# Design review: an antibody Fv against bacterial glutaredoxin

The binder covers a patch of bacterial glutaredoxin where a helix runs out into a loop, together with neighbouring loop, helix and strand residues. This surface mixes hydrophobic side chains with polar and basic ones.

Target sequence: MTVKVYSTPTCPWCDRVKKYLGELGVEFEEVDVSADRAAAMEMVRKTHQMGVPVVEIGDRFIVGYNPEAIEEALRAESLL

Starting Fv: VH: EVQLVQSGAEVKKPGASVKVSCKASGYTFTAYGMHWVRQAPGQGLEWIGGIILIIDMPIYRRKFQGRVTMTADTSTSTVYMELSSLRSEDTAVYYCARGYAGSLSYWGQGTLVTVSS VL: DVQVTQSPSSLSASVGDRVTITCRSSQSPDDSDDEIRISWYLHKPGKAPQLLIYEISKRASGVPDRFSGSGSGTDFTLTISSLQPEDFATYYCMQDYDFLYTFGQGTKVEIK

Here is the predicted structure of the unmutated complex.
Amino acid sequence: MTVKVYSTPTCPWCDRVKKYLGELGVEFEEVDVSADRAAAMEMVRKTHQMGVPVVEIGDRFIVGYNPEAIEEALRAESLL
Amino acid sequence: EVQLVQSGAEVKKPGASVKVSCKASGYTFTAYGMHWVRQAPGQGLEWIGGIILIIDMPIYRRKFQGRVTMTADTSTSTVYMELSSLRSEDTAVYYCARGYAGSLSYWGQGTLVTVSS
Amino acid sequence: DVQVTQSPSSLSASVGDRVTITCRSSQSPDDSDDEIRISWYLHKPGKAPQLLIYEISKRASGVPDRFSGSGSGTDFTLTISSLQPEDFATYYCMQDYDFLYTFGQGTKVEIK
């Protein structure tokens, strides 16, 4: 599976991203960056985003709630 | 509404330290990084450093390493920048700014720090 | 250390003029796994800077369409398609490369 959502338990925009992916019928792995320092650093290294949400789809990292970019990345990976 | 409210102006003597606060509101505090930028009189903007709040990890420009400490208090949604061993060239307006994807999306009002003998 | 050079340092223009400001990085993008990220800011005396453009070409929320960003490699451009009275200010580019955030020296845009 090639979709990951970097999030924390208390992140409203992360919840909105996960809800959106659910509405599209897309399965994803949740990565809690508050509990996993290595995952947090990898997210920061790839995006220079020092917080969440970040959506990883294949080799792409989408910063924030961005339905257009998420859909584009999903289509490029044939997940839509 | 996103707001960053900084502490008031400071006057310091050379060799002293200053600690500037930046209180955030209107968003999830730990979901973004916080940065500090200064502007000395007649000069451009200069990035000092930032803090990755989600893991409480500061990153400083090398010029300031050893003189600057950035910390956060999540219970009050406040970031602090302390600059020690002050010199006259540290006279500047100091801004906090919220990070977003390698940019600085919202800025505090600025805090004037004056260093004079 | 990376140098970020803006040009011109200042310019005089009239309302309605097309204005172009360039930003050049001394960093080669082939030197690490990171990519050059450029953002542009408007700054007026007595006010905090305002983000205009991030990630080279993306307009920040609420920023008018007359502002656009472009560039690749080490050369980046901010364009104001039709200068308005509120656009007279100092403009800065900022580079984020390998977590080193570096501002250009600024470009002052003055009324002619």

All structures and outcomes described here are model predictions, and none has been tested by experiment. Binder residues carry H: for the heavy chain or L: for the light chain, and residues without a prefix belong to the target. Numbering runs sequentially along each chain rather than following an antibody scheme.

In the starting design, the heavy chain lies against T8, V33, M41, V44, M50 and V63, and its CDR-H3 backbone hydrogen-bonds to H48 and Q49. The light chain meets V44, R45, K46 and H48. Each mutant is made from and compared with the parent, meaning the best design up to that point.

## 1. L:Y101F

L:Y101, in CDR-L3, only grazes H48 and M50. Once L:Y101F is introduced, the binder is predicted to be neither tighter nor weaker. The phenylalanine makes no lasting target contact, and the tyrosine hydroxyl appears to contribute little. The parent stays.

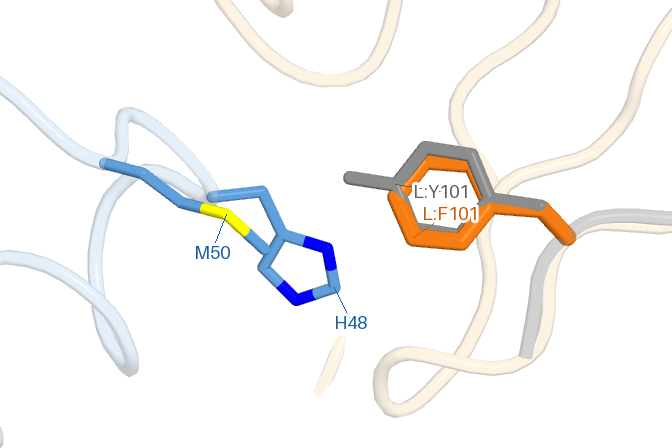
L:Y101F beside H48 and M50, with the old side chain in gray, the new one in orange and target residues in blue. In every panel, a dashed line is a polar contact in that particular model; a bond that most other predictions lack is treated as absent in the text.

## 2. H:I54V

H:I54, in CDR-H2, rests against T8 and V33. Versus the parent, H:I54V is expected to bind about equally well. Valine reaches both residues, so the extra carbon seems dispensable. Elsewhere, L:R37 loses its bond to the K46 backbone and L:F99 leaves H48. The replacement is not kept.

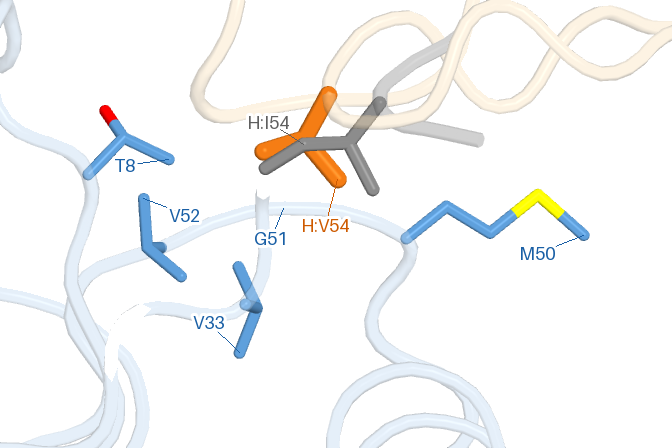
H:I54V with target residues T8, V33, M50, G51 and V52.

## 3. H:G33I

H:G33, in CDR-H1, lies just within reach of M50. Should H:G33I be adopted, the target is predicted to be held more weakly. The mutant cannot be placed reliably on the target, so its contacts are unknown, but a bulky side chain may crowd M50. Glycine stays.

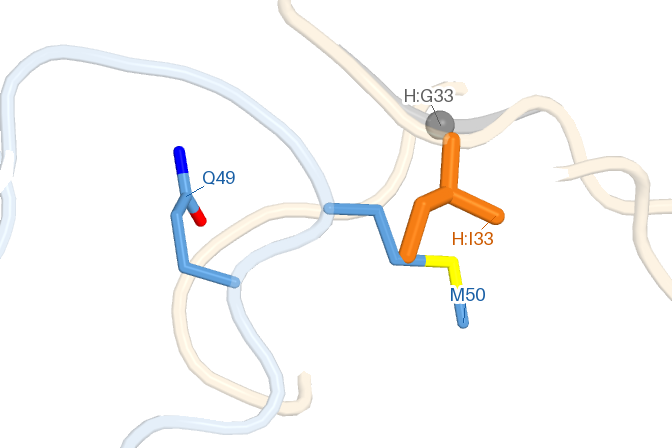
H:G33I laid onto the parent's pose, with target residues Q49 and M50.

## 4. H:T28M

H:T28, in CDR-H1, brushes P12. Grafting H:T28M onto the parent leaves its modelled grip on the target about the same. Methionine lies against W13, G64 and Y65. Meanwhile H:T30 gains a backbone bond with V52, H:Y32 meets V63 and L:D98 forms a salt bridge with R45, but H:G102 loses its backbone bond with H48. The contacts do not clearly explain why these gains bring no benefit. The parent is retained.

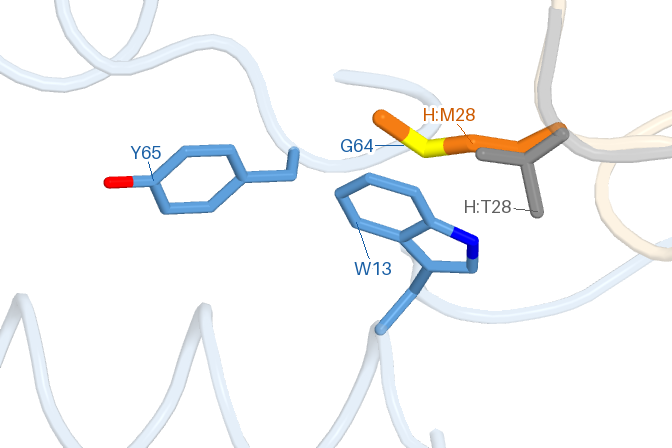
H:T28M with target residues W13, G64 and Y65, the parent laid onto the mutant's pose.

## 5. H:Y100N

H:Y100, in CDR-H3, leans on V63. The computed outcome of H:Y100N is a complex about as stable as before. Asparagine hydrogen-bonds to Q49 instead, and the backbone bond between H:G102 and H48 disappears. The new polar contact may roughly offset the losses. Tyrosine stays.

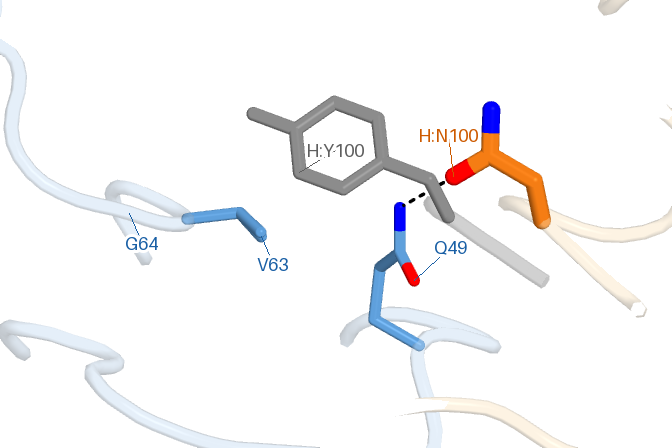
H:Y100N with target residues Q49, V63 and G64.

## 6. L:D96R

L:D96, in CDR-L3, touches H48 and hydrogen-bonds to it. Modelling suggests that, with L:D96R, the binder loses affinity for the target. No dependable bound structure emerges. Arginine is much longer and reverses the charge, and either change could be awkward beside H48, which the basic L:R37 already contacts. The replacement is dropped.

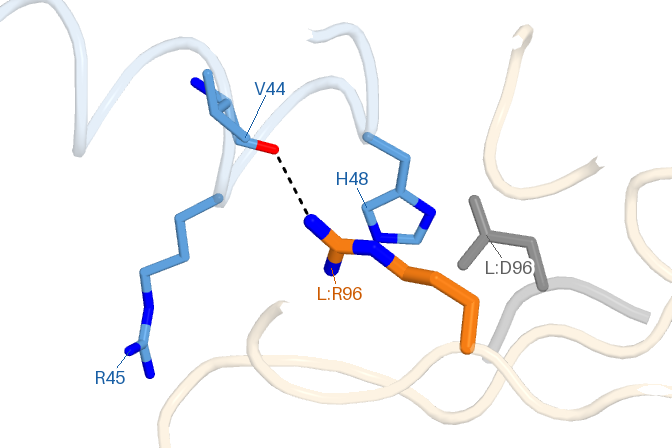
L:D96R with target residues V44, R45 and H48.

## 7. H:G99N

H:G99, in CDR-H3, has no persistent contact with the target. Once H:G99N is introduced, the Fv is predicted to become a far tighter binder. Asparagine hydrogen-bonds to the backbone of H48 and M50 and nestles against M50. H:G33 also gains a backbone bond with M50 and L:F99 reaches that residue, while H:I54 leaves T8 and H:M57 leaves M41. The short amide probably fills a gap and satisfies the target loop's main-chain polar groups. This mutant becomes the parent.

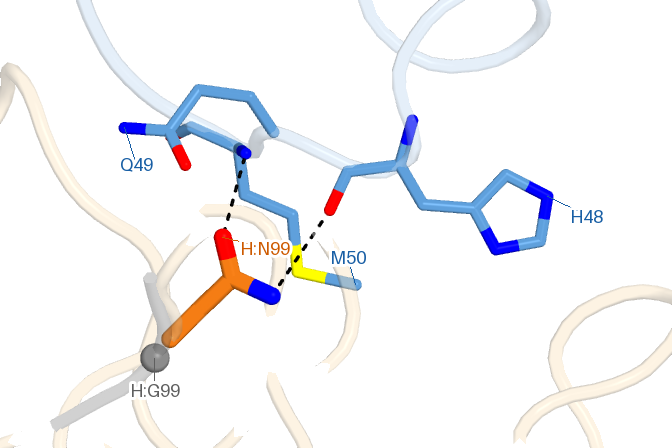
H:G99N with target residues H48, Q49 and M50.

## 8. H:I54L

In the new parent, H:I54 only skims V33, A40, M43 and M50. Against that parent, H:I54L binds about equally well in the model. Leucine settles on V33, but the exact shape of an aliphatic side chain seems to matter little here. Isoleucine stays.

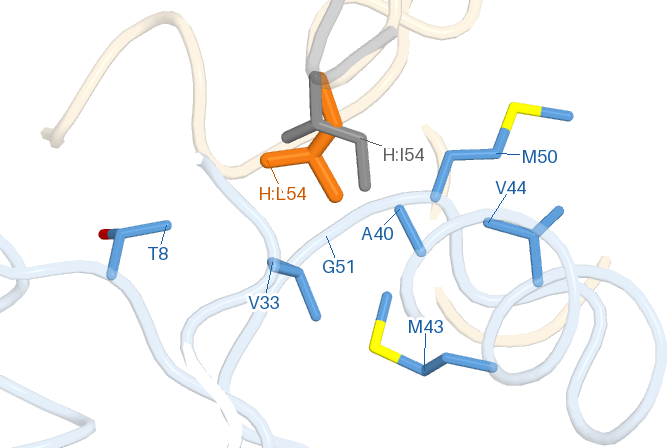
H:I54L among target residues including V33, A40, M43 and M50.

## 9. H:A31W

H:A31, in CDR-H1, makes a backbone-to-backbone hydrogen bond with V52. Should H:A31W be adopted, the expected hold on the target is weaker. Tryptophan makes only glancing contact with T8, M50 and G51. The V52 bond is lost, as is the one between H:G33 and M50, which suggests that the large ring pushes CDR-H1 away from the target backbone. The parent stands.

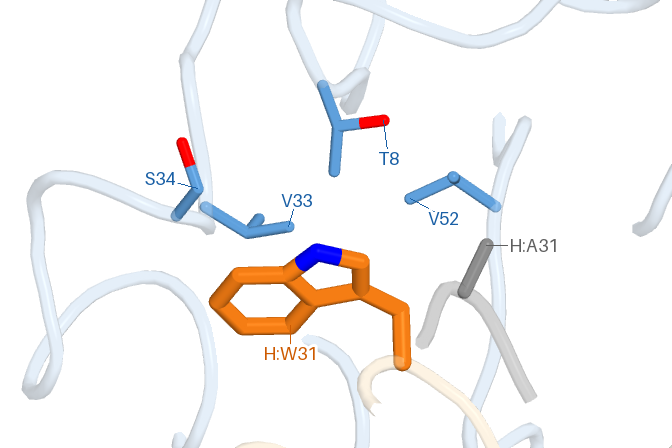
H:A31W with target residues T8, V33, S34 and V52.

## 10. H:Y100F

H:Y100 still rests on V63. Grafting H:Y100F onto the parent leaves its predicted grip essentially unchanged. Phenylalanine preserves the V63 contact, so the hydroxyl appears unnecessary. The replacement is not carried forward.

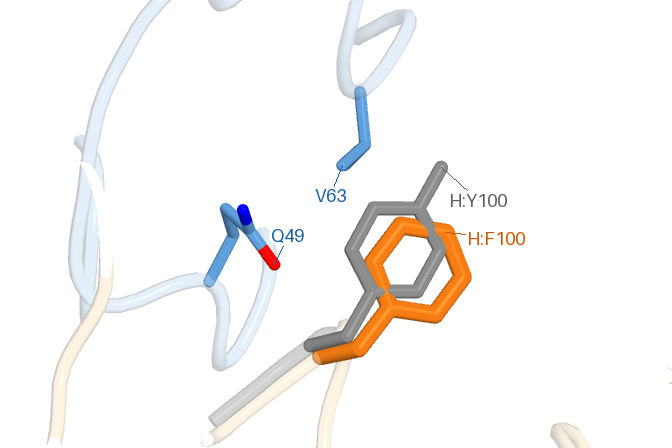
H:Y100F with target residues Q49 and V63.

## 11. H:H35F

H:H35, in CDR-H1, sits against M50. In the model, H:H35F destabilizes the complex. Phenylalanine also touches M50, so the contacts do not explain the loss. Histidine's smaller, polar ring may simply suit its surroundings better, and it is retained.

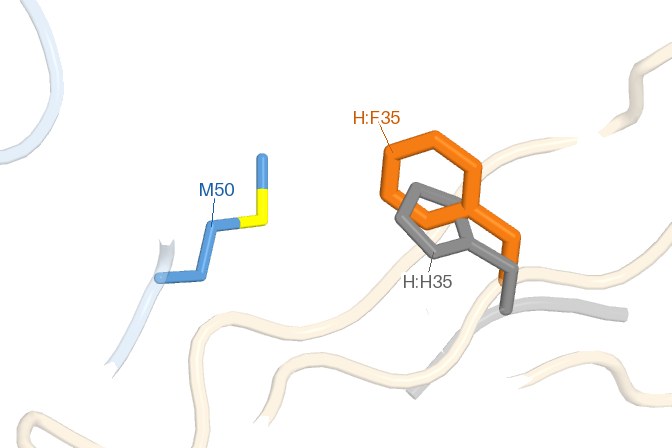
H:H35F with target residue M50.

## 12. H:A31N

H:A31 holds V52 through its backbone alone. Modelling suggests that, with H:A31N, the binder gains affinity. Asparagine keeps that bond, lies against V52, and adds hydrogen bonds to T8 and the T10 backbone. A compact polar side chain seems able to reach these partners without disturbing the main-chain pairing. The parent now carries H:A31N/H:G99N.

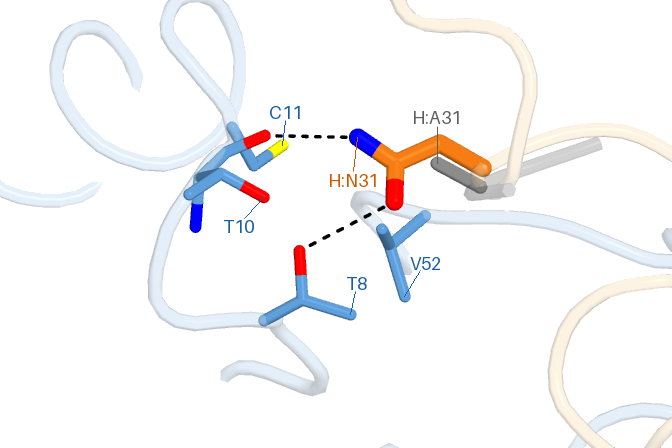
H:A31N with target residues T8, T10, C11 and V52.

## 13. L:F99N

L:F99, in CDR-L3, spreads across V44, R45, H48 and M50. Once L:F99N is introduced, computed binding is neither tighter nor weaker. Asparagine stays against H48 and M50 and hydrogen-bonds to the V44 backbone, perhaps making up for the missing ring. H:I54 also gains contact with V33, S34 and G51, while L:D34 stops pressing on H48. Phenylalanine stays.

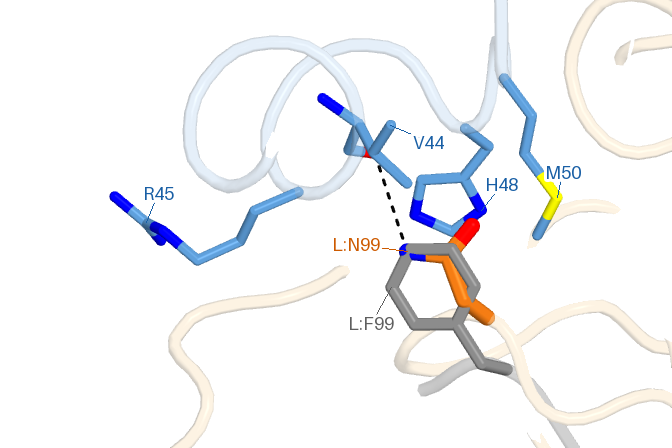
L:F99N with target residues V44, R45, H48 and M50.

## 14. H:M57E

H:M57, in CDR-H2, has only marginal contact with R37 in this parent. By comparison, H:M57E is predicted to bind about as well. Glutamate forms a salt bridge with the target's R37, and H:I54 meets V33 and G51. The charge pair may do little more than repay the cost of shedding water. The parent is unchanged.

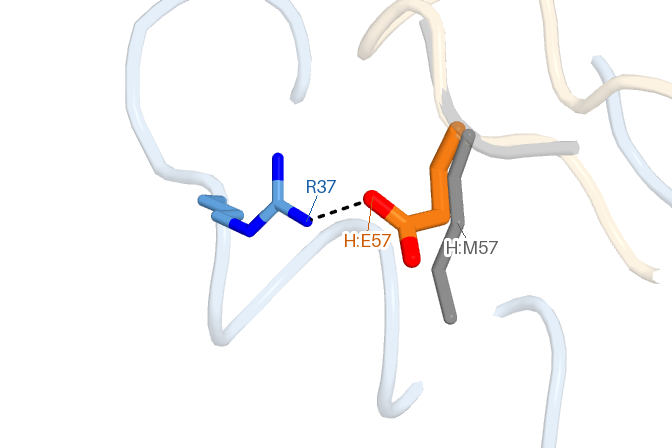
H:M57E with target residue R37.

## 15. H:A101Y

H:A101, in CDR-H3, hydrogen-bonds through its backbone to Q49. Should H:A101Y be adopted, the target is expected to be held far more weakly. Tyrosine keeps the Q49 bond, touches V63 and bonds to its backbone, while H:I54 gains V33 and both H:I55 and H:M57 gain M41. These contacts do not account for the large loss, although fitting the ring in might strain CDR-H3. Alanine stays.

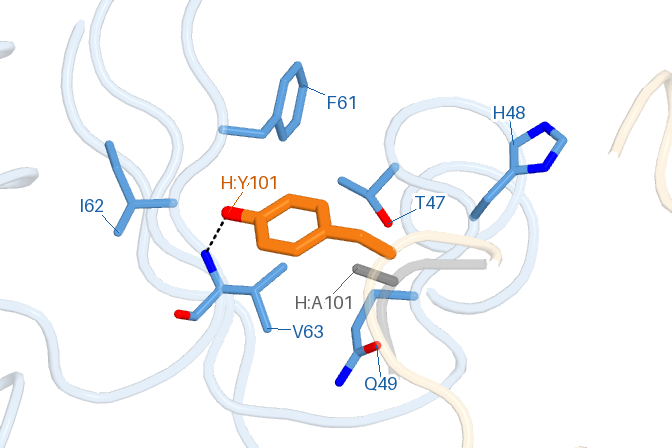
H:A101Y among target residues including H48, Q49, F61 and V63.

## 16. H:G33L

H:G33 now pairs its backbone with that of M50. Grafting H:G33L onto the parent greatly loosens its predicted grip. The model gives no trustworthy placement for this mutant. As with isoleucine, the likely difficulty is a lack of room where CDR-H1 approaches M50. Glycine is retained.

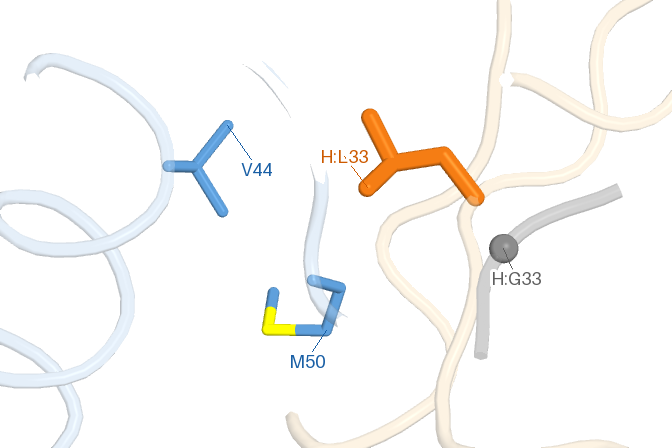
H:G33L with target residues V44 and M50.

## 17. H:N99E

H:N99 bonds to the backbone of H48 and M50 and lies against M50. The computed outcome of H:N99E is a far less stable complex. Glutamate touches Q49 and M50 and bonds to the M50 backbone, but not to that of H48. H:I52 also leaves V44, and L:R37 loses its bond to H48 as L:F99 draws away from it. Fresh contacts from H:N31 to C11 and from H:I54 to T8 and V33 do not compensate. Glutamate probably suffers from burying a charge and lacking the amide's hydrogen-bond donor. Asparagine stays.

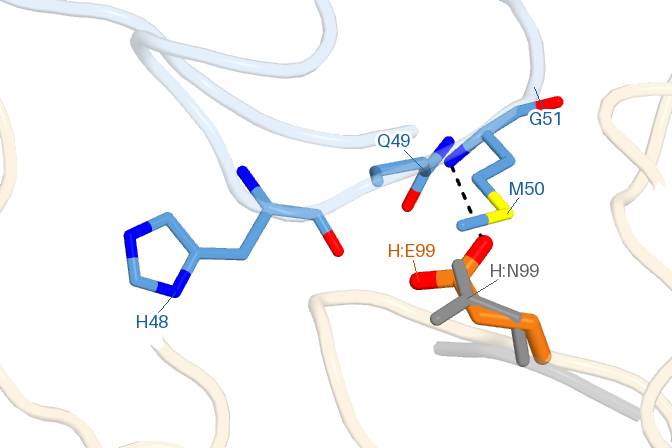
H:N99E with target residues H48, Q49, M50 and G51.

## 18. L:D96A

L:D96 still touches and hydrogen-bonds to H48. Modelling suggests that, with L:D96A, the binder gains affinity. Alanine rests against H48 without a hydrogen bond. L:R37 loses its own bond to H48 and L:F99 leaves H48 and M50, while H:I54 gains V33, S34 and G51. Taken with the arginine result, this suggests that a small, uncharged residue suits the site, perhaps because burying aspartate costs more than its bond returns. The replacement is kept.

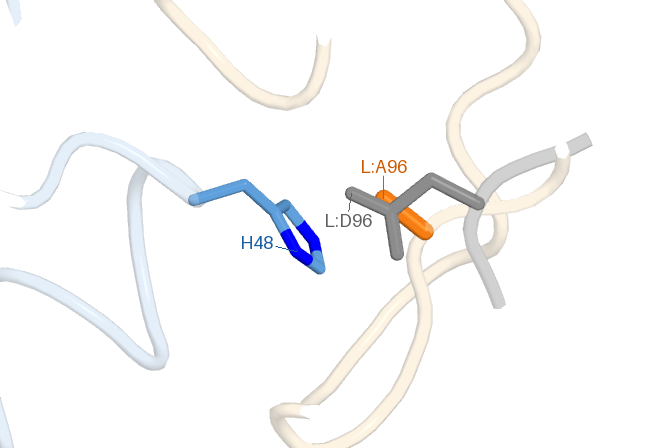
L:D96A with target residue H48.

## The best design

The best design of the series carries H:A31N/H:G99N/L:D96A. It is predicted to bind far better than the starting Fv, and its interface is modelled with confidence.

Final Fv: VH: EVQLVQSGAEVKKPGASVKVSCKASGYTFTNYGMHWVRQAPGQGLEWIGGIILIIDMPIYRRKFQGRVTMTADTSTSTVYMELSSLRSEDTAVYYCARNYAGSLSYWGQGTLVTVSS VL: DVQVTQSPSSLSASVGDRVTITCRSSQSPDDSDDEIRISWYLHKPGKAPQLLIYEISKRASGVPDRFSGSGSGTDFTLTISSLQPEDFATYYCMQAYDFLYTFGQGTKVEIK

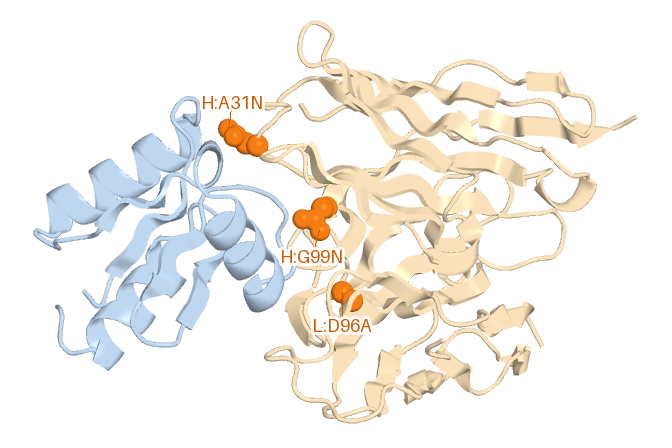
The whole final complex, with the target in pale blue, the binder in pale orange and the side chains of H:A31N/H:G99N/L:D96A as orange spheres.

## What this target wants from a binder

The predictions favor close hydrogen bonding along the target loop from H48 to V52. Asparagine at H:99 gives the largest gain, apparently by engaging the backbone of H48 and M50. Asparagine at H:31 extends the polar contacts to T8 and T10. The binder's own backbone completes the arrangement, pairing H:31 with V52, H:33 with M50, H:101 with Q49 and H:102 with H48.

Around this core, the predictions favor glycine at H:33, alanine at H:101, histidine at H:35 against M50, and alanine at L:96 against H48. The final model also has hydrophobic contacts from H:I52 and H:I55 and salt bridges from L:D33 to K46 and L:D98 to R45, although no mutant tests their worth. H:28, H:54, H:57, H:100, L:99 and L:101 tolerate the replacements tried, with no clear predicted gain.

The changes to avoid, on these predictions, are bulky side chains at H:31, H:33 and H:101, phenylalanine at H:35, glutamate at H:99, and aspartate or arginine at L:96. Added contacts alone are a poor guide on this surface, where the modelled gains come from compact, neutral side chains beside the target loop.